Student: What surface does this minibinder cover on its target, L-threonylcarbamoyladenylate synthase from Mycoplasmatota?

Target: MNEYDKLFITTTDTIVGIGGIVSNEVLDALYSIKNRPREKKIIILVSSIDQARTFKEWNERADELAKKVWPGAVTIIINNQGFRMPNQKGLLKLIDSIGPVYMTSANISGQKTISIDQANEVFPNIKNIYNFGKPSGKPSDIYNLDTNEIIKRN

Starting binder: DEFENGGNGSISEEAQELIDEYVQEFEEKLREAMERNGGRFSRREMRRVLRRQYRDFKREVRRRREQGEFSDEEAEEAEKRAWRMMVTIALYQ

Tutor: It covers strands and neighboring loops. The binder's fourth helix lies across target Glu149 and Ile151 and reaches Lys41, Ile43 and Ile77, while its first helix meets target Tyr143 and Ile150. All structures and binding outcomes here are computed, not measured.

Student: Taking that binder as the parent sequence, what do the replacements Met85Phe + Thr88Asn do?

Tutor: In the fourth helix, Met85 rests on target Glu149 and Ile151, while Thr88 touches Ile151 and hydrogen-bonds to Asn144. The mutant ranks far lower, with no reliable pose. A rigid ring may fit poorly, or threonine's methyl group may be missed.

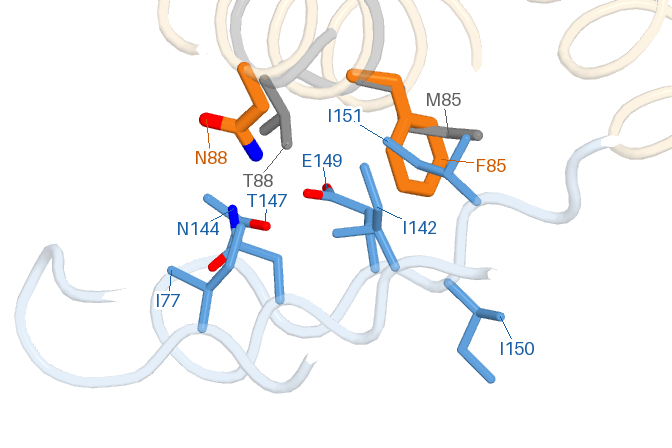
Met85Phe + Thr88Asn near target Asn144, Glu149 and Ile151, with old side chains gray, new ones orange and target residues blue. Dashes in these pictures mark polar contacts in a single prediction; the text follows the consensus of the predictions, so the two can differ.

Student: What about Tyr92Trp + Gln93Met?

Tutor: Tyr92 contacts target Lys41, Ile43, Ile77 and Gly82, hydrogen-bonding to the glycine's backbone; terminal Gln93 bonds through its own backbone to Arg36. Predicted affinity rises, and this becomes the parent sequence. Trp92 loses the hydrogen bond but adds target Asn80 and Gln81, and Met93's backbone bonds to Lys40. The broader ring may cover more surface, though either replacement could be responsible.

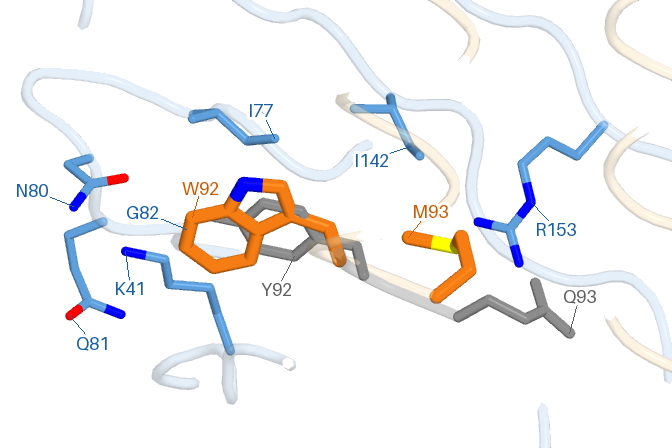
Tyr92Trp + Gln93Met near target Lys41, Ile77, Asn80 and Gln81.

Student: And Phe3Leu + Asn5Arg, in the first helix?

Tutor: Both original residues touch target Ile150, and Phe3 also meets Tyr143. The ranking hardly moves, so the parent sequence stays. Leu3 keeps phenylalanine's partners while Arg5 has no lasting contact, suggesting Asn5 contributes little.

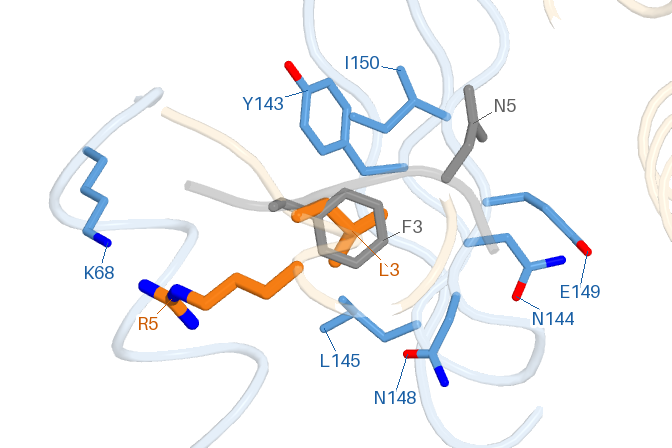
Phe3Leu + Asn5Arg near target Tyr143 and Ile150.

Student: How does Ile89Leu + Trp92Tyr fare?

Tutor: Ile89 sits against target Ile151, and Trp92 covers the patch around Ile77. The mutant scores about level and is set aside. Leu89 adds target Arg153, while Tyr92 loses Asn80, Gln81 and Gly82, so a gain may offset a loss.

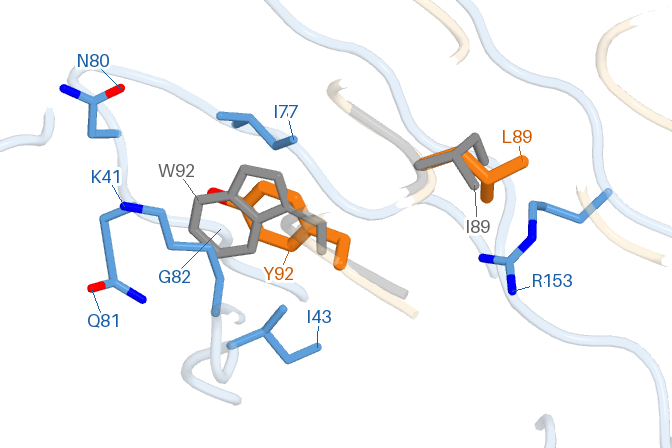
Ile89Leu + Trp92Tyr near target Ile77, Gln81 and Arg153.

Student: What happens with Met34Tyr + Met93Gln?

Tutor: Met34, in the second helix, lies against target Gly110; Met93 has its backbone bond to Lys40. Predicted affinity falls. Tyr34 finds no stable partner, and Gln93 hydrogen-bonds to target Arg153 instead. Either lost contact could matter.

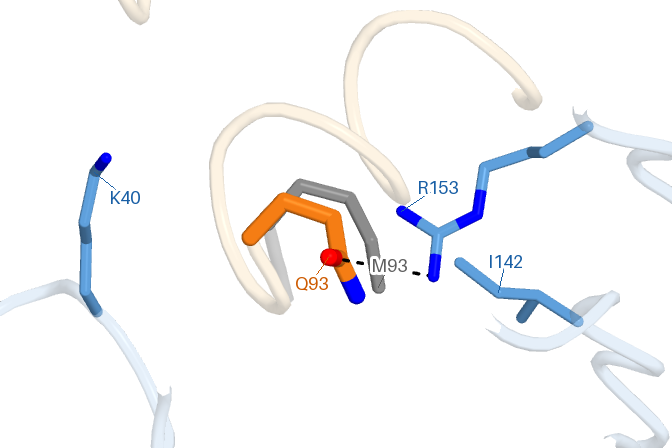
Met93Gln near target Lys40 and Arg153.

Student: And Gly6Ala + Met85Arg?

Tutor: Gly6 shares a backbone hydrogen bond with target Asn148, and Met85 covers Glu149 and Ile151. The calculation strongly disfavors this mutant and cannot place it reliably. Despite the nearby glutamate, arginine's charge may sit badly against isoleucine, or alanine may crowd the backbone contact.

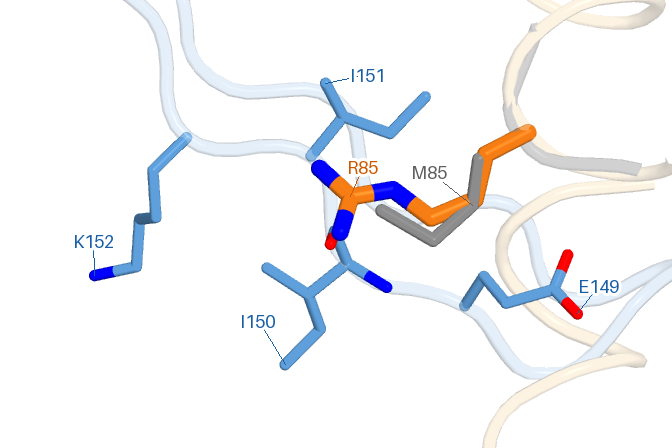
Met85Arg near target Glu149 and Ile151.

Student: What about Ala90Gln + Met93Trp?

Tutor: Both original residues, at the binder's C-terminal end, hydrogen-bond through their backbones to target Lys40. The mutant scores far below the parent sequence. Its placement is uncertain, so crowding by the larger side chains is only a guess.

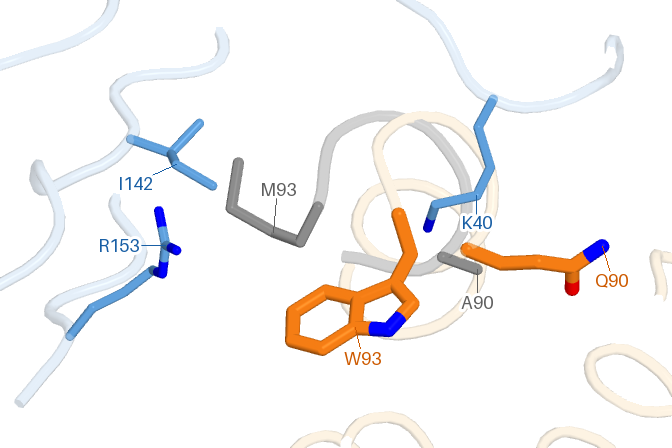
Ala90Gln + Met93Trp near target Lys40, Ile142 and Arg153.

Student: How about Glu4Ile + Phe41Met?

Tutor: Glu4 has no regular partner, and Phe41, in a loop, grazes target Pro37. Predicted affinity is essentially unchanged, and neither replacement is kept. Ile4 brushes target Asn148 and Glu149, and Met41 skims Pro37, probably too lightly to matter.

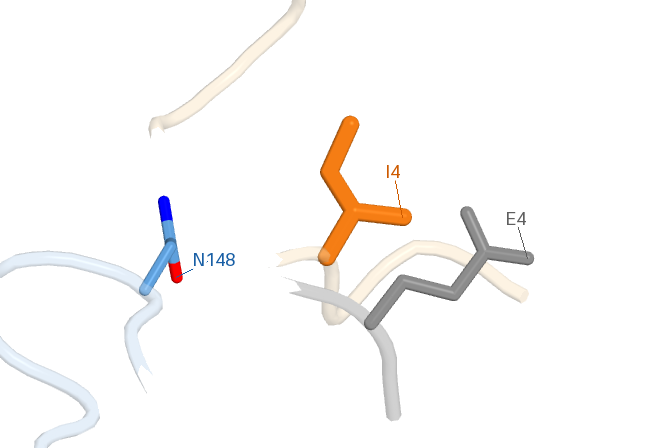
Glu4Ile near target Asn148.

Student: And Glu4Ala + Glu35Pro?

Tutor: Glu4 is unengaged, while Glu35, in the second helix, just reaches target Gly110 and Lys112. The mutant ranks alongside the parent sequence, which stays. Ala4 remains free and Pro35 grazes Gly110. Proline often disrupts helices, but seems tolerated at this peripheral site.

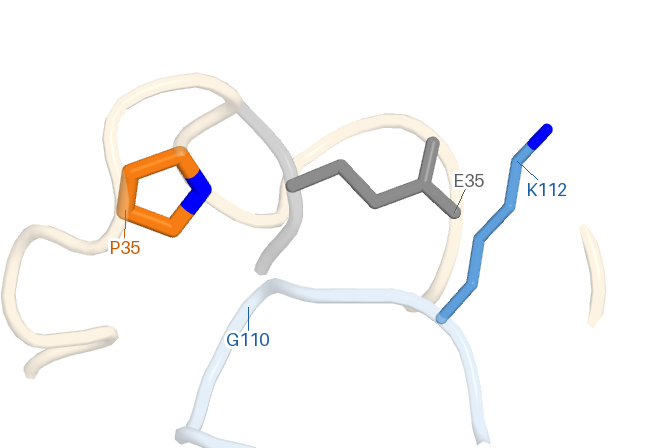
Glu35Pro near target Gly110 and Lys112.

Student: What does Ala90Ile + Met93Ile do?

Tutor: Ala90 and Met93 supply those backbone bonds to target Lys40. Predicted affinity falls sharply, and no dependable pose emerges. Branching close to the backbone might obstruct the bonds, though neither position is isolated.

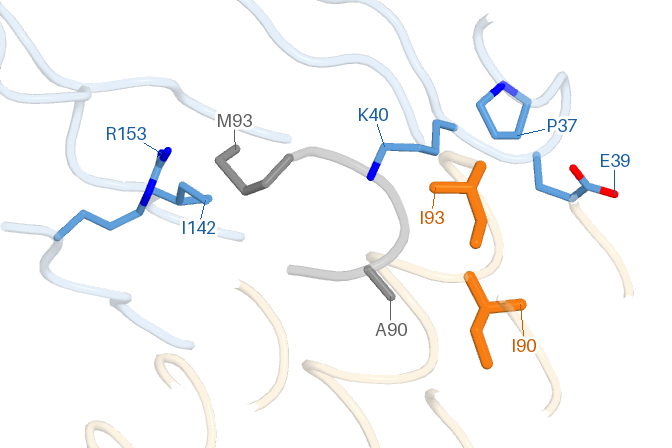
Ala90Ile + Met93Ile near target Pro37, Lys40 and Arg153.

Student: And Phe3Leu + Leu91Ala?

Tutor: Phe3 touches target Tyr143 and Ile150; Leu91 pairs backbone to backbone with Lys41. The result is roughly a tie, and nothing carries forward. Leu3 disengages here, but Ala91 keeps the bond, which apparently does not need leucine's side chain.

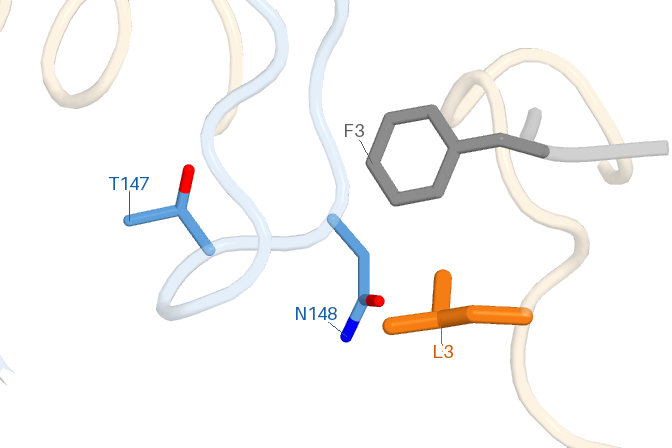
Phe3Leu near target Thr147 and Asn148.

Student: What about Arg43Leu + Ile89Leu?

Tutor: Arg43, in the third helix, leans on target Glu39, and Ile89 on Ile151. This mutant ranks higher and becomes the parent sequence. Leu43 still meets Glu39, while Leu89 adds target Arg153. That reach may help, but Ile89Leu gave no net gain alongside Trp92Tyr, so credit remains uncertain.

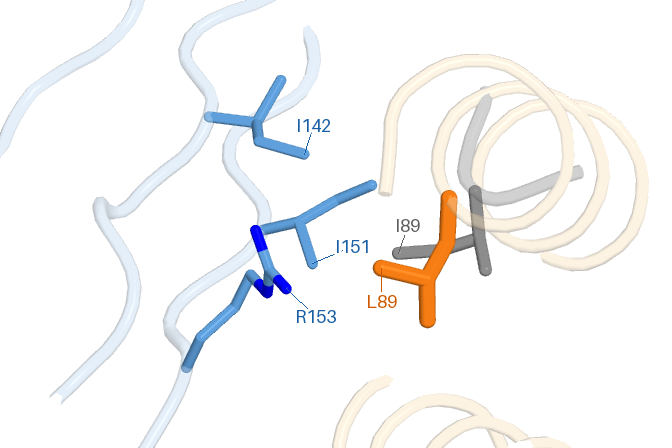
Ile89Leu near target Ile151 and Arg153.

Student: How does Phe3Leu + Gly7Phe compare?

Tutor: Phe3 now spans a target patch including Tyr143, Leu145 and Ile150; Gly7 has no consistent contact. The calculation shows no real preference, so the parent sequence stands. Phe7 takes over much of that patch, while Leu3 meets target Lys68, Val69 and Tyr143. One ring may simply substitute for another.

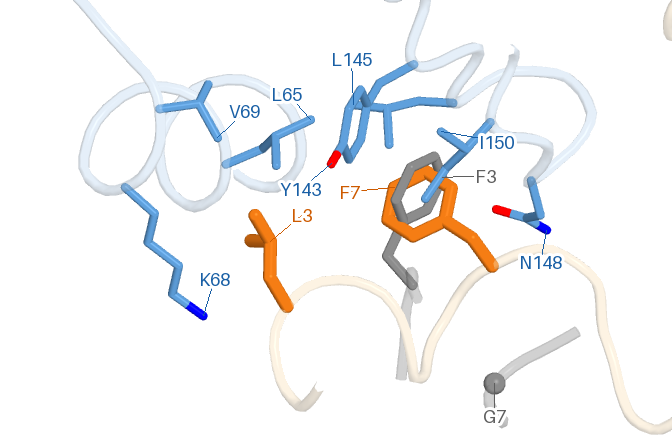
Phe3Leu + Gly7Phe near target Lys68, Tyr143, Leu145 and Ile150.

Student: And Leu89Ile + Met93Phe?

Tutor: Leu89 contacts target Ile151 and Arg153, and Met93's backbone bonds to Lys40. The mutant ranks much lower. Ile89 keeps only Ile151, and Phe93 leaves Lys40 for target Thr75, Ile142 and Arg153. Binder Glu27 also loses Arg153, suggesting the ring disturbs packing around that arginine.

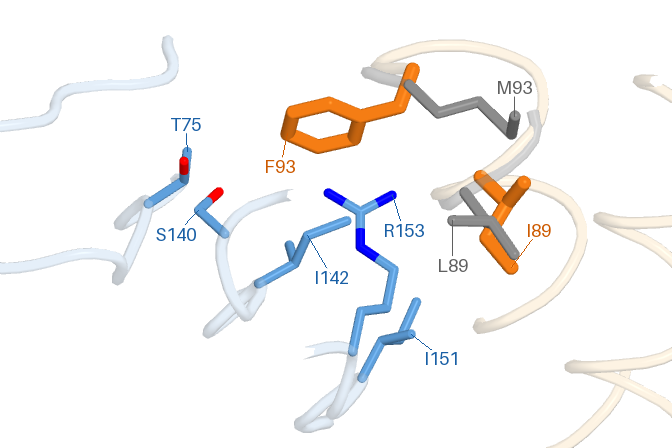
Leu89Ile + Met93Phe near target Thr75, Ile142, Ile151 and Arg153.

Student: What happens with Arg81His + Met85Gln?

Tutor: Arg81, in the fourth helix, grazes target Glu149, while Met85 rests on Glu149 and Ile151. The pair is heavily disfavored by the calculation, leaving no trustworthy pose. Glutamine resembles methionine in size but is polar, so lost hydrophobic packing is plausible.

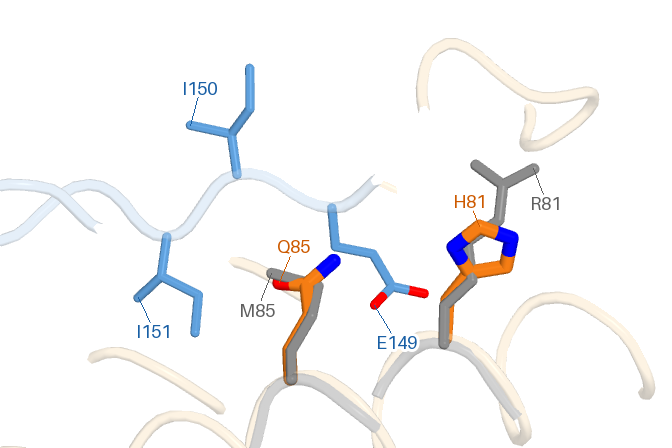
Arg81His + Met85Gln near target Glu149 and Ile151.

Student: And Gly7Phe + Met46Glu?

Tutor: Neither Gly7 nor the third helix's Met46 holds a lasting contact. The mutant scores above the parent sequence and replaces it. Phe7 covers target Tyr143, Leu145, Asn148 and Ile150, the retained Phe3 gains Leu65, and Glu46 forms a salt bridge with target Lys40. Having both rings, the charge pair, or their combination may explain the gain.

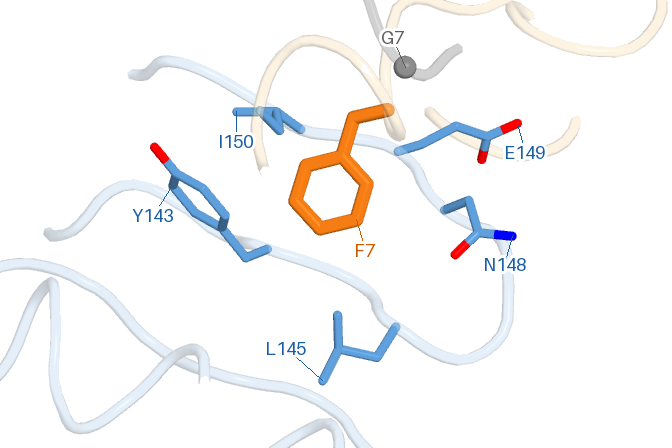
Gly7Phe near target Tyr143, Leu145, Asn148 and Ile150.

Student: Which design ranks highest overall?

Tutor: That one, carrying Gly7Phe + Arg43Leu + Met46Glu + Ile89Leu + Tyr92Trp + Gln93Met. It ranks far above the start, with a confidently predicted interface.

Final binder: DEFENGFNGSISEEAQELIDEYVQEFEEKLREAMERNGGRFSLREERRVLRRQYRDFKREVRRRREQGEFSDEEAEEAEKRAWRMMVTLALWM

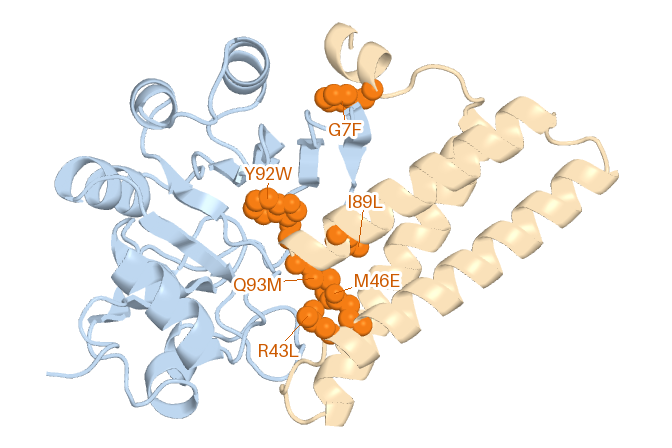
The final complex, with the target pale blue, the binder pale orange and changed side chains as orange spheres.

Student: What does this target want from a binder?

Tutor: The predictions favor a largely hydrophobic helix face: binder Met85 and Thr88 against target Ile151, with Thr88 hydrogen-bonding to Asn144, Leu89 against Arg153, and an aromatic residue at 92 over Ile43 and Ile77. Around it, they favor binder Phe3 and Phe7 beside target Tyr143, and complementary charges: binder Glu27, Glu46 and Arg84 opposite target Arg153, Lys40 and Glu149, respectively.

Because replacements come in pairs, individual preferences are inferences. Still, the predictions favor keeping binder position 90 small and methionine at 85 and 93, avoiding aromatic, charged or polar side chains at 85 and aromatic or beta-branched ones at 93.